Antibody variants against a Nif11 domain-containing protein

Our target is a Nif11 domain-containing protein from the cyanobacterium Synechococcus elongatus. The site combines helices and loops, with hydrophobic side chains lying among glutamates, glutamines and serines.

Here is the target sequence, possibly a single domain: MSQEQECRFVERVLNARLRQVGQQISAAEVESLLALSEIQRLIQMGYQFCDRLQQFASSQQRPPLDCLGEVALSCGMPADLGIAAYETLTAPRPHSIP

And here is our starting antibody Fv: VH: QVQLQESGPGLVKPSETLSLTCTVSGFSRDNAVMHWVRQAPGKGLEWLGVIIIGFATYYNTPFTSRLTISVDTSKNQFSLKLSSVTAADTAVYYCARFFTPRGSHWGQGTLVTVSS VL: EIVLTQSPDFQSVTPKEKVTITCRASQSVNSLLHWYQQKPDQSPKLLIKHATRLISGIPSRFSGSGSGTDFTLTINSLEAEDAATYYCQQVYGDVETFGQGTKLEIK

A model of the two together, with the target as the first chain:
Amino acid sequence: MSQEQECRFVERVLNARLRQVGQQISAAEVESLLALSEIQRLIQMGYQFCDRLQQFASSQQRPPLDCLGEVALSCGMPADLGIAAYETLTAPRPHSIP
Amino acid sequence: QVQLQESGPGLVKPSETLSLTCTVSGFSRDNAVMHWVRQAPGKGLEWLGVIIIGFATYYNTPFTSRLTISVDTSKNQFSLKLSSVTAADTAVYYCARFFTPRGSHWGQGTLVTVSS
Amino acid sequence: EIVLTQSPDFQSVTPKEKVTITCRASQSVNSLLHWYQQKPDQSPKLLIKHATRLISGIPSRFSGSGSGTDFTLTINSLEAEDAATYYCQQVYGDVETFGQGTKLEIK
Repeated sequence: MSQEQECRFVERVLNARLRQVGQQISAAEVESLLALSEIQRLIQMGYQFCDRLQQFASSQQRPPLDCLGEVALSCGMPADLGIAAYETLTAPRPHSIP
Repeated sequence: QVQLQESGPGLVKPSETLSLTCTVSGFSRDNAVMHWVRQAPGKGLEWLGVIIIGFATYYNTPFTSRLTISVDTSKNQFSLKLSSVTAADTAVYYCARFFTPRGSHWGQGTLVTVSS
Repeated sequence: EIVLTQSPDFQSVTPKEKVTITCRASQSVNSLLHWYQQKPDQSPKLLIKHATRLISGIPSRFSGSGSGTDFTLTINSLEAEDAATYYCQQVYGDVETFGQGTKLEIK
């Protein structure tokens, strides 16, 4: 369950970079890369962002979605990375049958 | 259909640099990861390294000082350079994708012989 | 470096028999271990990923088990076409390694 969310986060982040050079990565290949140290560090950055977002949003009494830009800027993080983290690592998984 | 093809000189002199390319042919944007593996004649498989385009390159420990893996995305072409070769570097060299939706995908391999 | 030691190095087997090949890792690799088949003059072929997950198109007579340091590839009811060399591969962390290989021959 959490590994599936982590795969989706990493997939979004890598594909955003790959699109600039006309490439992409499949979910199957992302799953095989999760053990890499730099990928694990990326995932931890995503979790840390989500924690800071929740703390900041709570302190401001605002919805987390409205605070994404401010928290990303304060972390020195690209906004699309923060959006990807929020949407994949904190949101409940949509219920769907393949 | 996507195909992987290794190419380069079949013979390299000791102390020189072995240089190979892996060309991805056919239409595909799913070429972000490429592994390199070699196999000495009559011996087992030896992982050399991997490149993830735009992210990272990893090398097997004995090769970190001699091995460079790179990519030219405009040509869909991956490269391997191994410096200071000896007879121990004689092997069939493969480029490979280990985990595609259809399983693994390997080139046919190219034999490189290190001999004076 | 994580060393993978396969056993046996070589085995001559009778068709229809059950074959077991083991792979022992020098430290835990969790379930991040894969099995490949290589026939003479061919590139390796992935059989099983993550210790137990059979790749689509691979016959159901192949199965994998284990986690941590001890892993097993099993071929139930060996077929003549299964004569090949088998390798385990660990993908735990940044450096991957292969086992030394197990060669199967048909009697």

Every structure and verdict here comes from computation, and none from measurement. Numbering is sequential along each chain, and heavy and light always mean the antibody.

1. We begin with heavy p.Arg97Glu in CDR-H3, where the arginine forms a salt bridge with target Glu29. The mutation is predicted to be harmful. No reliable pose emerges, but the likely trouble is that an attraction becomes a repulsion between two acids.

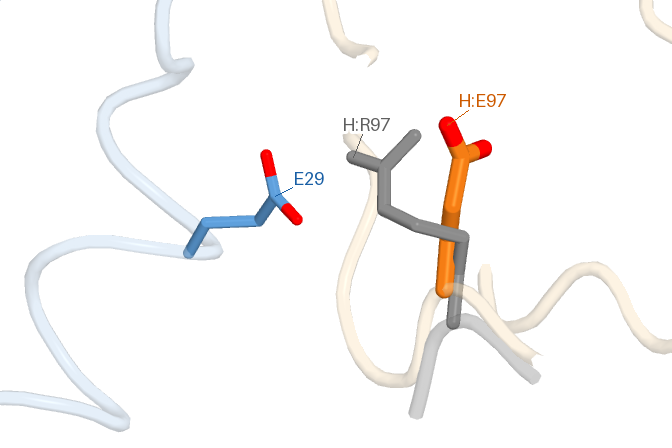
Heavy p.Arg97Glu beside target Glu29, with the old side chain gray, the new one orange and the target blue. Each close-up shows one of several predicted models, with close polar atoms joined by dashes; the text counts only contacts that most of the models share.

2. Next comes heavy p.Ala32Pro in CDR-H1. This alanine rests against target Leu18 and Ile25. Proline is predicted to be very harmful, and the antibody's placement becomes uncertain. Its ring may crowd the site or distort the loop's backbone.

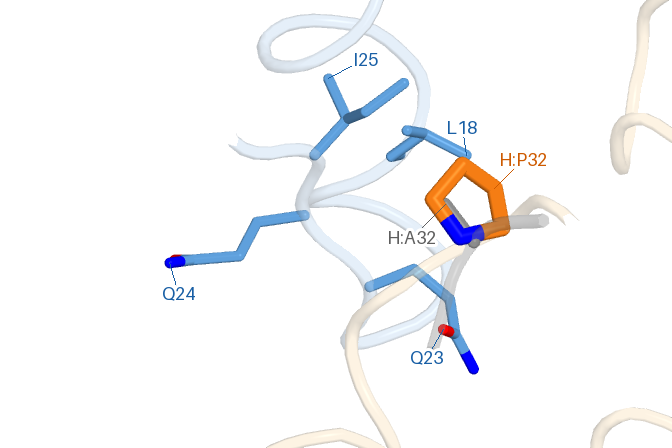
Heavy p.Ala32Pro with target Leu18, Gln23, Gln24 and Ile25.

3. In CDR-L1, light p.Leu32Arg replaces a leucine that only grazes target Ala35. Predicted to be very helpful, this variant becomes the running best. The arginine lies against Ala35 and hydrogen-bonds to the backbone of target Glu31, so its reach and polar tip probably both matter. Heavy Val33 and Phe99 also gain contacts, with target Ile25 and Glu29 respectively.

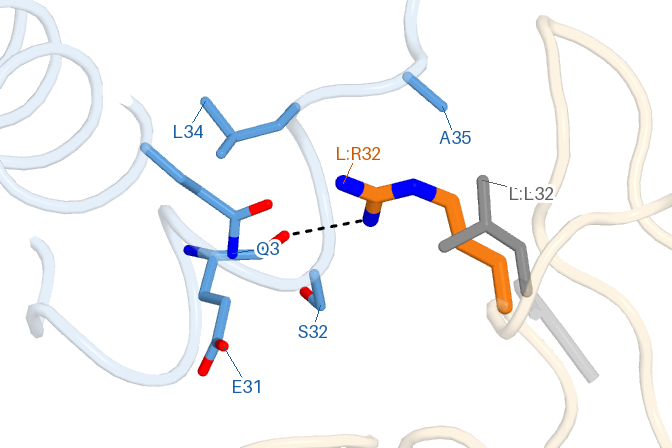
Light p.Leu32Arg with target Gln3, Glu31, Ser32, Leu34 and Ala35.

4. Now take heavy p.Val33Asn in CDR-H1, where the valine touches target Ile25 and Glu29. The prediction is that this is very harmful. Asparagine hydrogen-bonds to Glu29 but gives up the valine's packing, and heavy Phe99 loses touch with Glu29. Apparently a new hydrogen bond cannot repay the lost nonpolar fit.

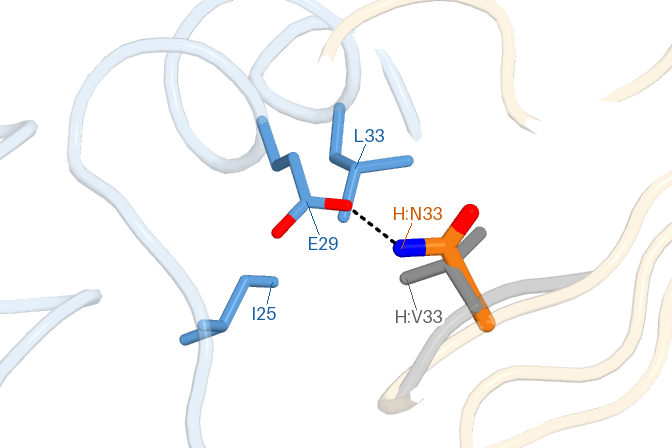
Heavy p.Val33Asn with target Ile25, Glu29 and Leu33.

5. Heavy p.Ala32Tyr puts an aromatic ring where alanine, in the running best, meets target Leu18. This is predicted to be severely harmful. We have no trustworthy pose to inspect, though tyrosine and proline together suggest that there is little room here.

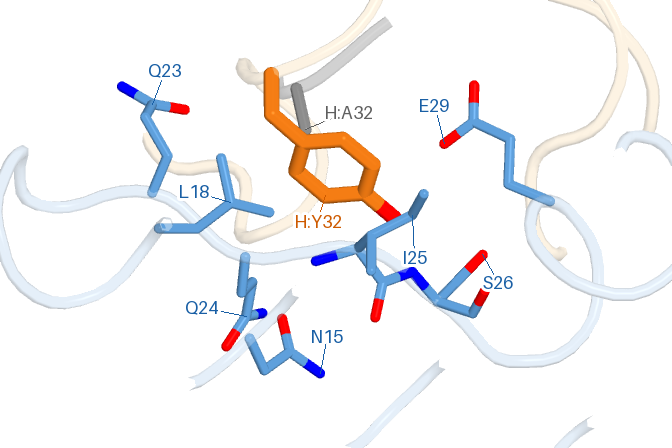
Heavy p.Ala32Tyr laid onto the earlier design's pose, near target Asn15, Leu18 and Ile25.

6. What about heavy p.Asp30Asn? This CDR-H1 aspartate sits near target Glu29, another negative charge. The swap is predicted to be harmless but brings no clear gain, so we keep aspartate. Asparagine touches and hydrogen-bonds to target Gln24, which looks attractive; perhaps the original repulsion simply costs little.

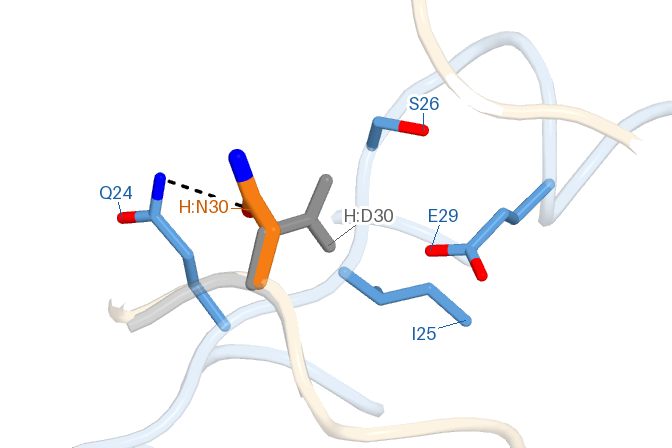
Heavy p.Asp30Asn with target Gln24, Ile25, Ser26 and Glu29.

7. With light p.Arg32Phe, we replace the arginine that contacts target Ala35 and the Glu31 backbone. Phenylalanine is predicted to be harmful, and arginine stays. The ring still leans on Ala35 but, like leucine, cannot donate the hydrogen bond. That points to the bond as part of arginine's advantage.

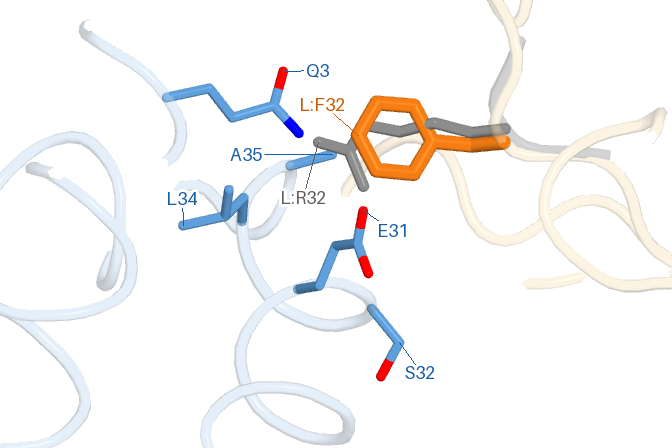
Light p.Arg32Phe with target Gln3, Glu31, Ser32, Leu34 and Ala35.

8. Heavy p.Ala32Asp brings a charge to the alanine's spot against target Leu18. It is predicted to be very harmful and yields no dependable pose. Burying an acid beside leucine is probably costly, and since proline, tyrosine and aspartate all fare badly, this position seems to need something small and nonpolar.

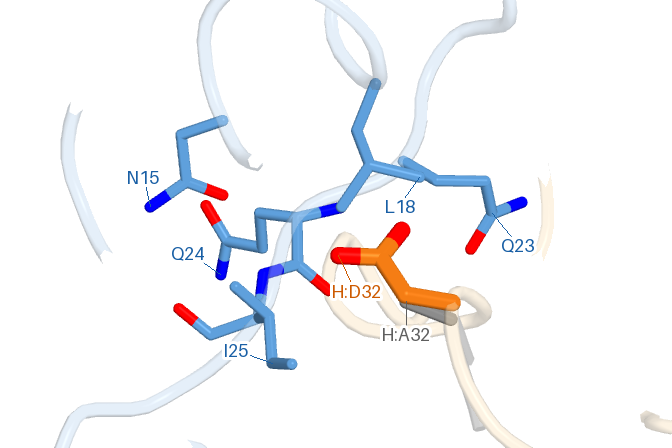
Heavy p.Ala32Asp laid onto the earlier design's pose, near target Asn15, Leu18 and Ile25.

9. We turn to CDR-L3 for light p.Val91Ser. The valine just brushes target Ser32 and Ala35. Serine is predicted to be helpful and joins light Arg32 in the running best. It brushes the same residues, while heavy Phe99 loses its contact with target Glu29, so the contacts do not explain the gain.

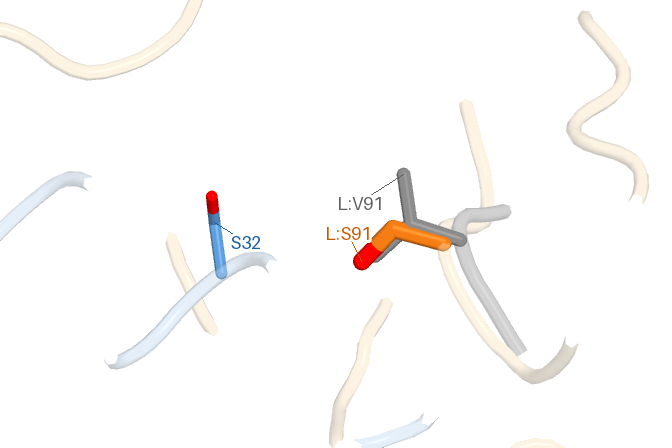
Light p.Val91Ser beside target Ser32.

10. In CDR-H3, heavy p.Phe99Pro replaces a phenylalanine lying against target Ser32. Here the predicted effect is harmful. Proline still meets Ser32, but contacts shift around CDR-H1, and heavy Thr73 in the framework parts from target Val21. A smaller residue with a constrained backbone may change how the heavy chain sits.

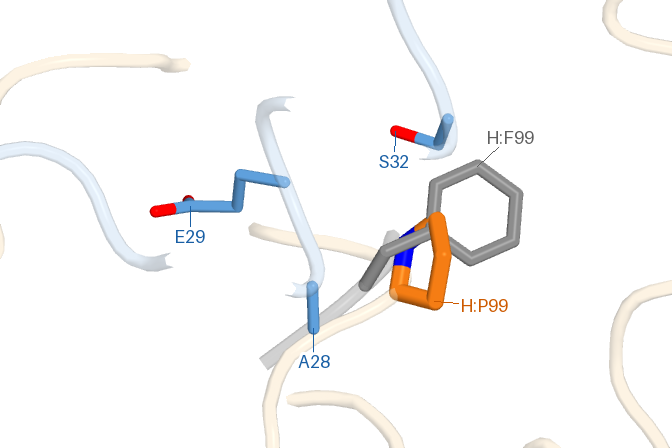
Heavy p.Phe99Pro with target Ala28, Glu29 and Ser32.

11. Consider heavy p.Arg29Ser in CDR-H1. The arginine rests on target Gln24, and their backbones share a hydrogen bond. Serine is predicted to be harmless, leaving the running best unchanged. It keeps the backbone bond and trades the packing for another hydrogen bond to Gln24, suggesting that the backbone matters more than the side chain.

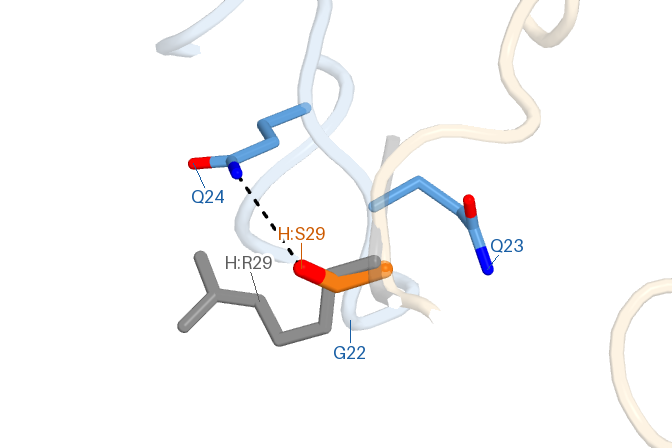
Heavy p.Arg29Ser with target Gly22, Gln23 and Gln24.

12. Light p.Asp94Glu lengthens a CDR-L3 acid by one carbon. The aspartate sits against target Ser37, hydrogen-bonding to its side chain and backbone. This mutation is predicted to be very harmful. Yet glutamate keeps those bonds and also reaches target Leu36, although heavy Tyr58 loses a hydrogen bond to target Glu38. The contacts offer no clear explanation; the longer side chain may fit only with strain.

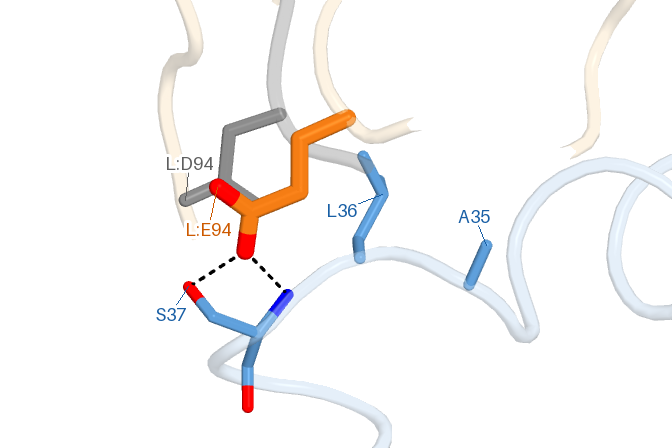
Light p.Asp94Glu with target Ala35, Leu36 and Ser37.

13. In the same loop, light p.Glu96Trp replaces a glutamate with no lasting target contact. Tryptophan is predicted to be helpful, and we carry it forward. Its broad ring settles on target Ser32 and Leu33, plausibly burying surface that the acid leaves unused. The bond between heavy Tyr58 and target Glu38 goes here too, so that loss alone is unlikely to explain the previous variant.

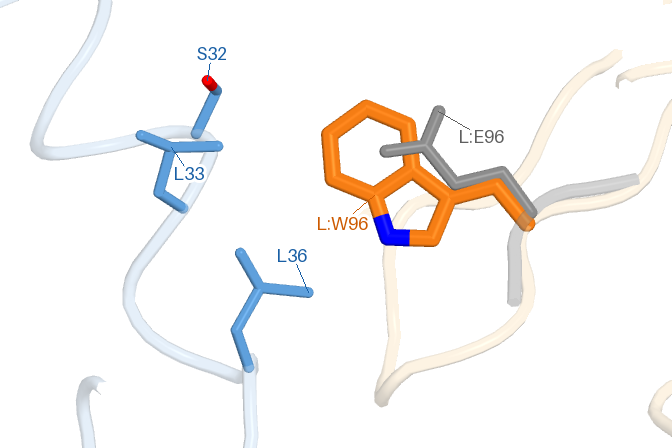
Light p.Glu96Trp with target Ser32, Leu33 and Leu36.

14. Light p.Asn30Arg changes a CDR-L1 asparagine that makes no consistent contact with the target. The change is predicted to be harmless, with no real benefit, and asparagine stays. Arginine finds no stable partner either, presumably because the position is too far away.

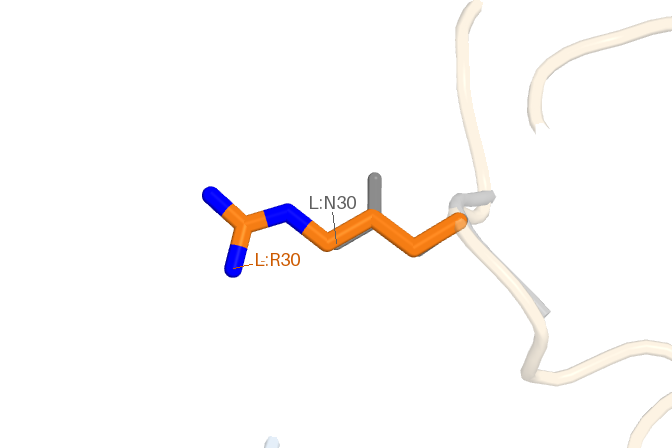
Light p.Asn30Arg, with no target residue near enough to draw.

15. In CDR-L2, light p.Arg53Gly removes a side chain that forms a salt bridge with target Glu31. The predicted effect is harmless, about level with the running best, which we keep. Glycine makes no persistent contact, so the bridge seems to contribute little, perhaps because water competes for both charges.

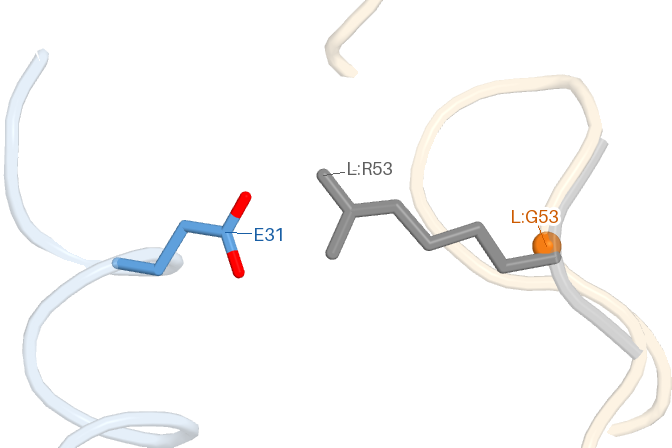
Light p.Arg53Gly beside target Glu31.

Our best design overall is therefore variant 13, carrying light p.Leu32Arg, p.Val91Ser and p.Glu96Trp with the heavy chain unchanged. Its interface is modelled with confidence and is predicted to be far better than the starting one.

Here is its sequence: VH: QVQLQESGPGLVKPSETLSLTCTVSGFSRDNAVMHWVRQAPGKGLEWLGVIIIGFATYYNTPFTSRLTISVDTSKNQFSLKLSSVTAADTAVYYCARFFTPRGSHWGQGTLVTVSS VL: EIVLTQSPDFQSVTPKEKVTITCRASQSVNSRLHWYQQKPDQSPKLLIKHATRLISGIPSRFSGSGSGTDFTLTINSLEAEDAATYYCQQSYGDVWTFGQGTKLEIK

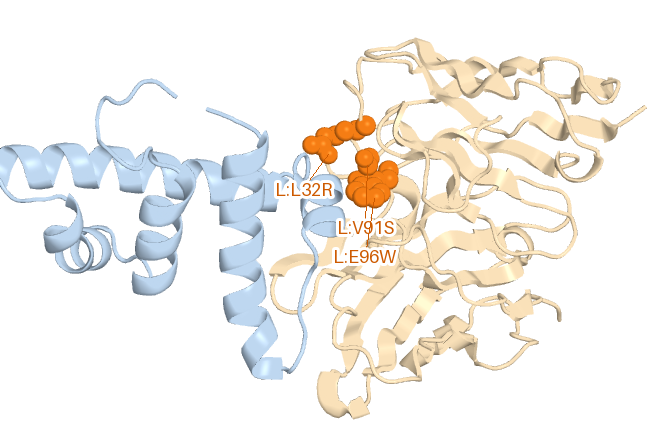
The whole final complex, with the target pale blue, the antibody pale orange and side chains that differ from the start as orange spheres.

So what does this target want? On the heavy chain, the predictions favor small, nonpolar Ala32 against target Leu18, nonpolar Val33 and positive Arg97 at target Glu29, and aromatic Phe99 on target Ser32. Heavy Ile52, Ile53, Phe55 and Tyr58 cover the target's leucines in the model, though no variant tests them.

On the light chain, they favor a long hydrogen-bond donor at position 32 reaching the target's Glu31 backbone, serine over valine at 91, a short acid at 94 for target Ser37, and a large aromatic ring at 96 over target Ser32 and Leu33. Heavy 29 and 30 and light 30 and 53 tolerate the mutations tried.

The predictions argue against bulk, charge or proline at heavy 32, asparagine at heavy 33, an acid at heavy 97, proline at heavy 99 and a longer acid at light 94. Above all, they favor side chains that fit their surroundings, and an added contact alone is no promise of that.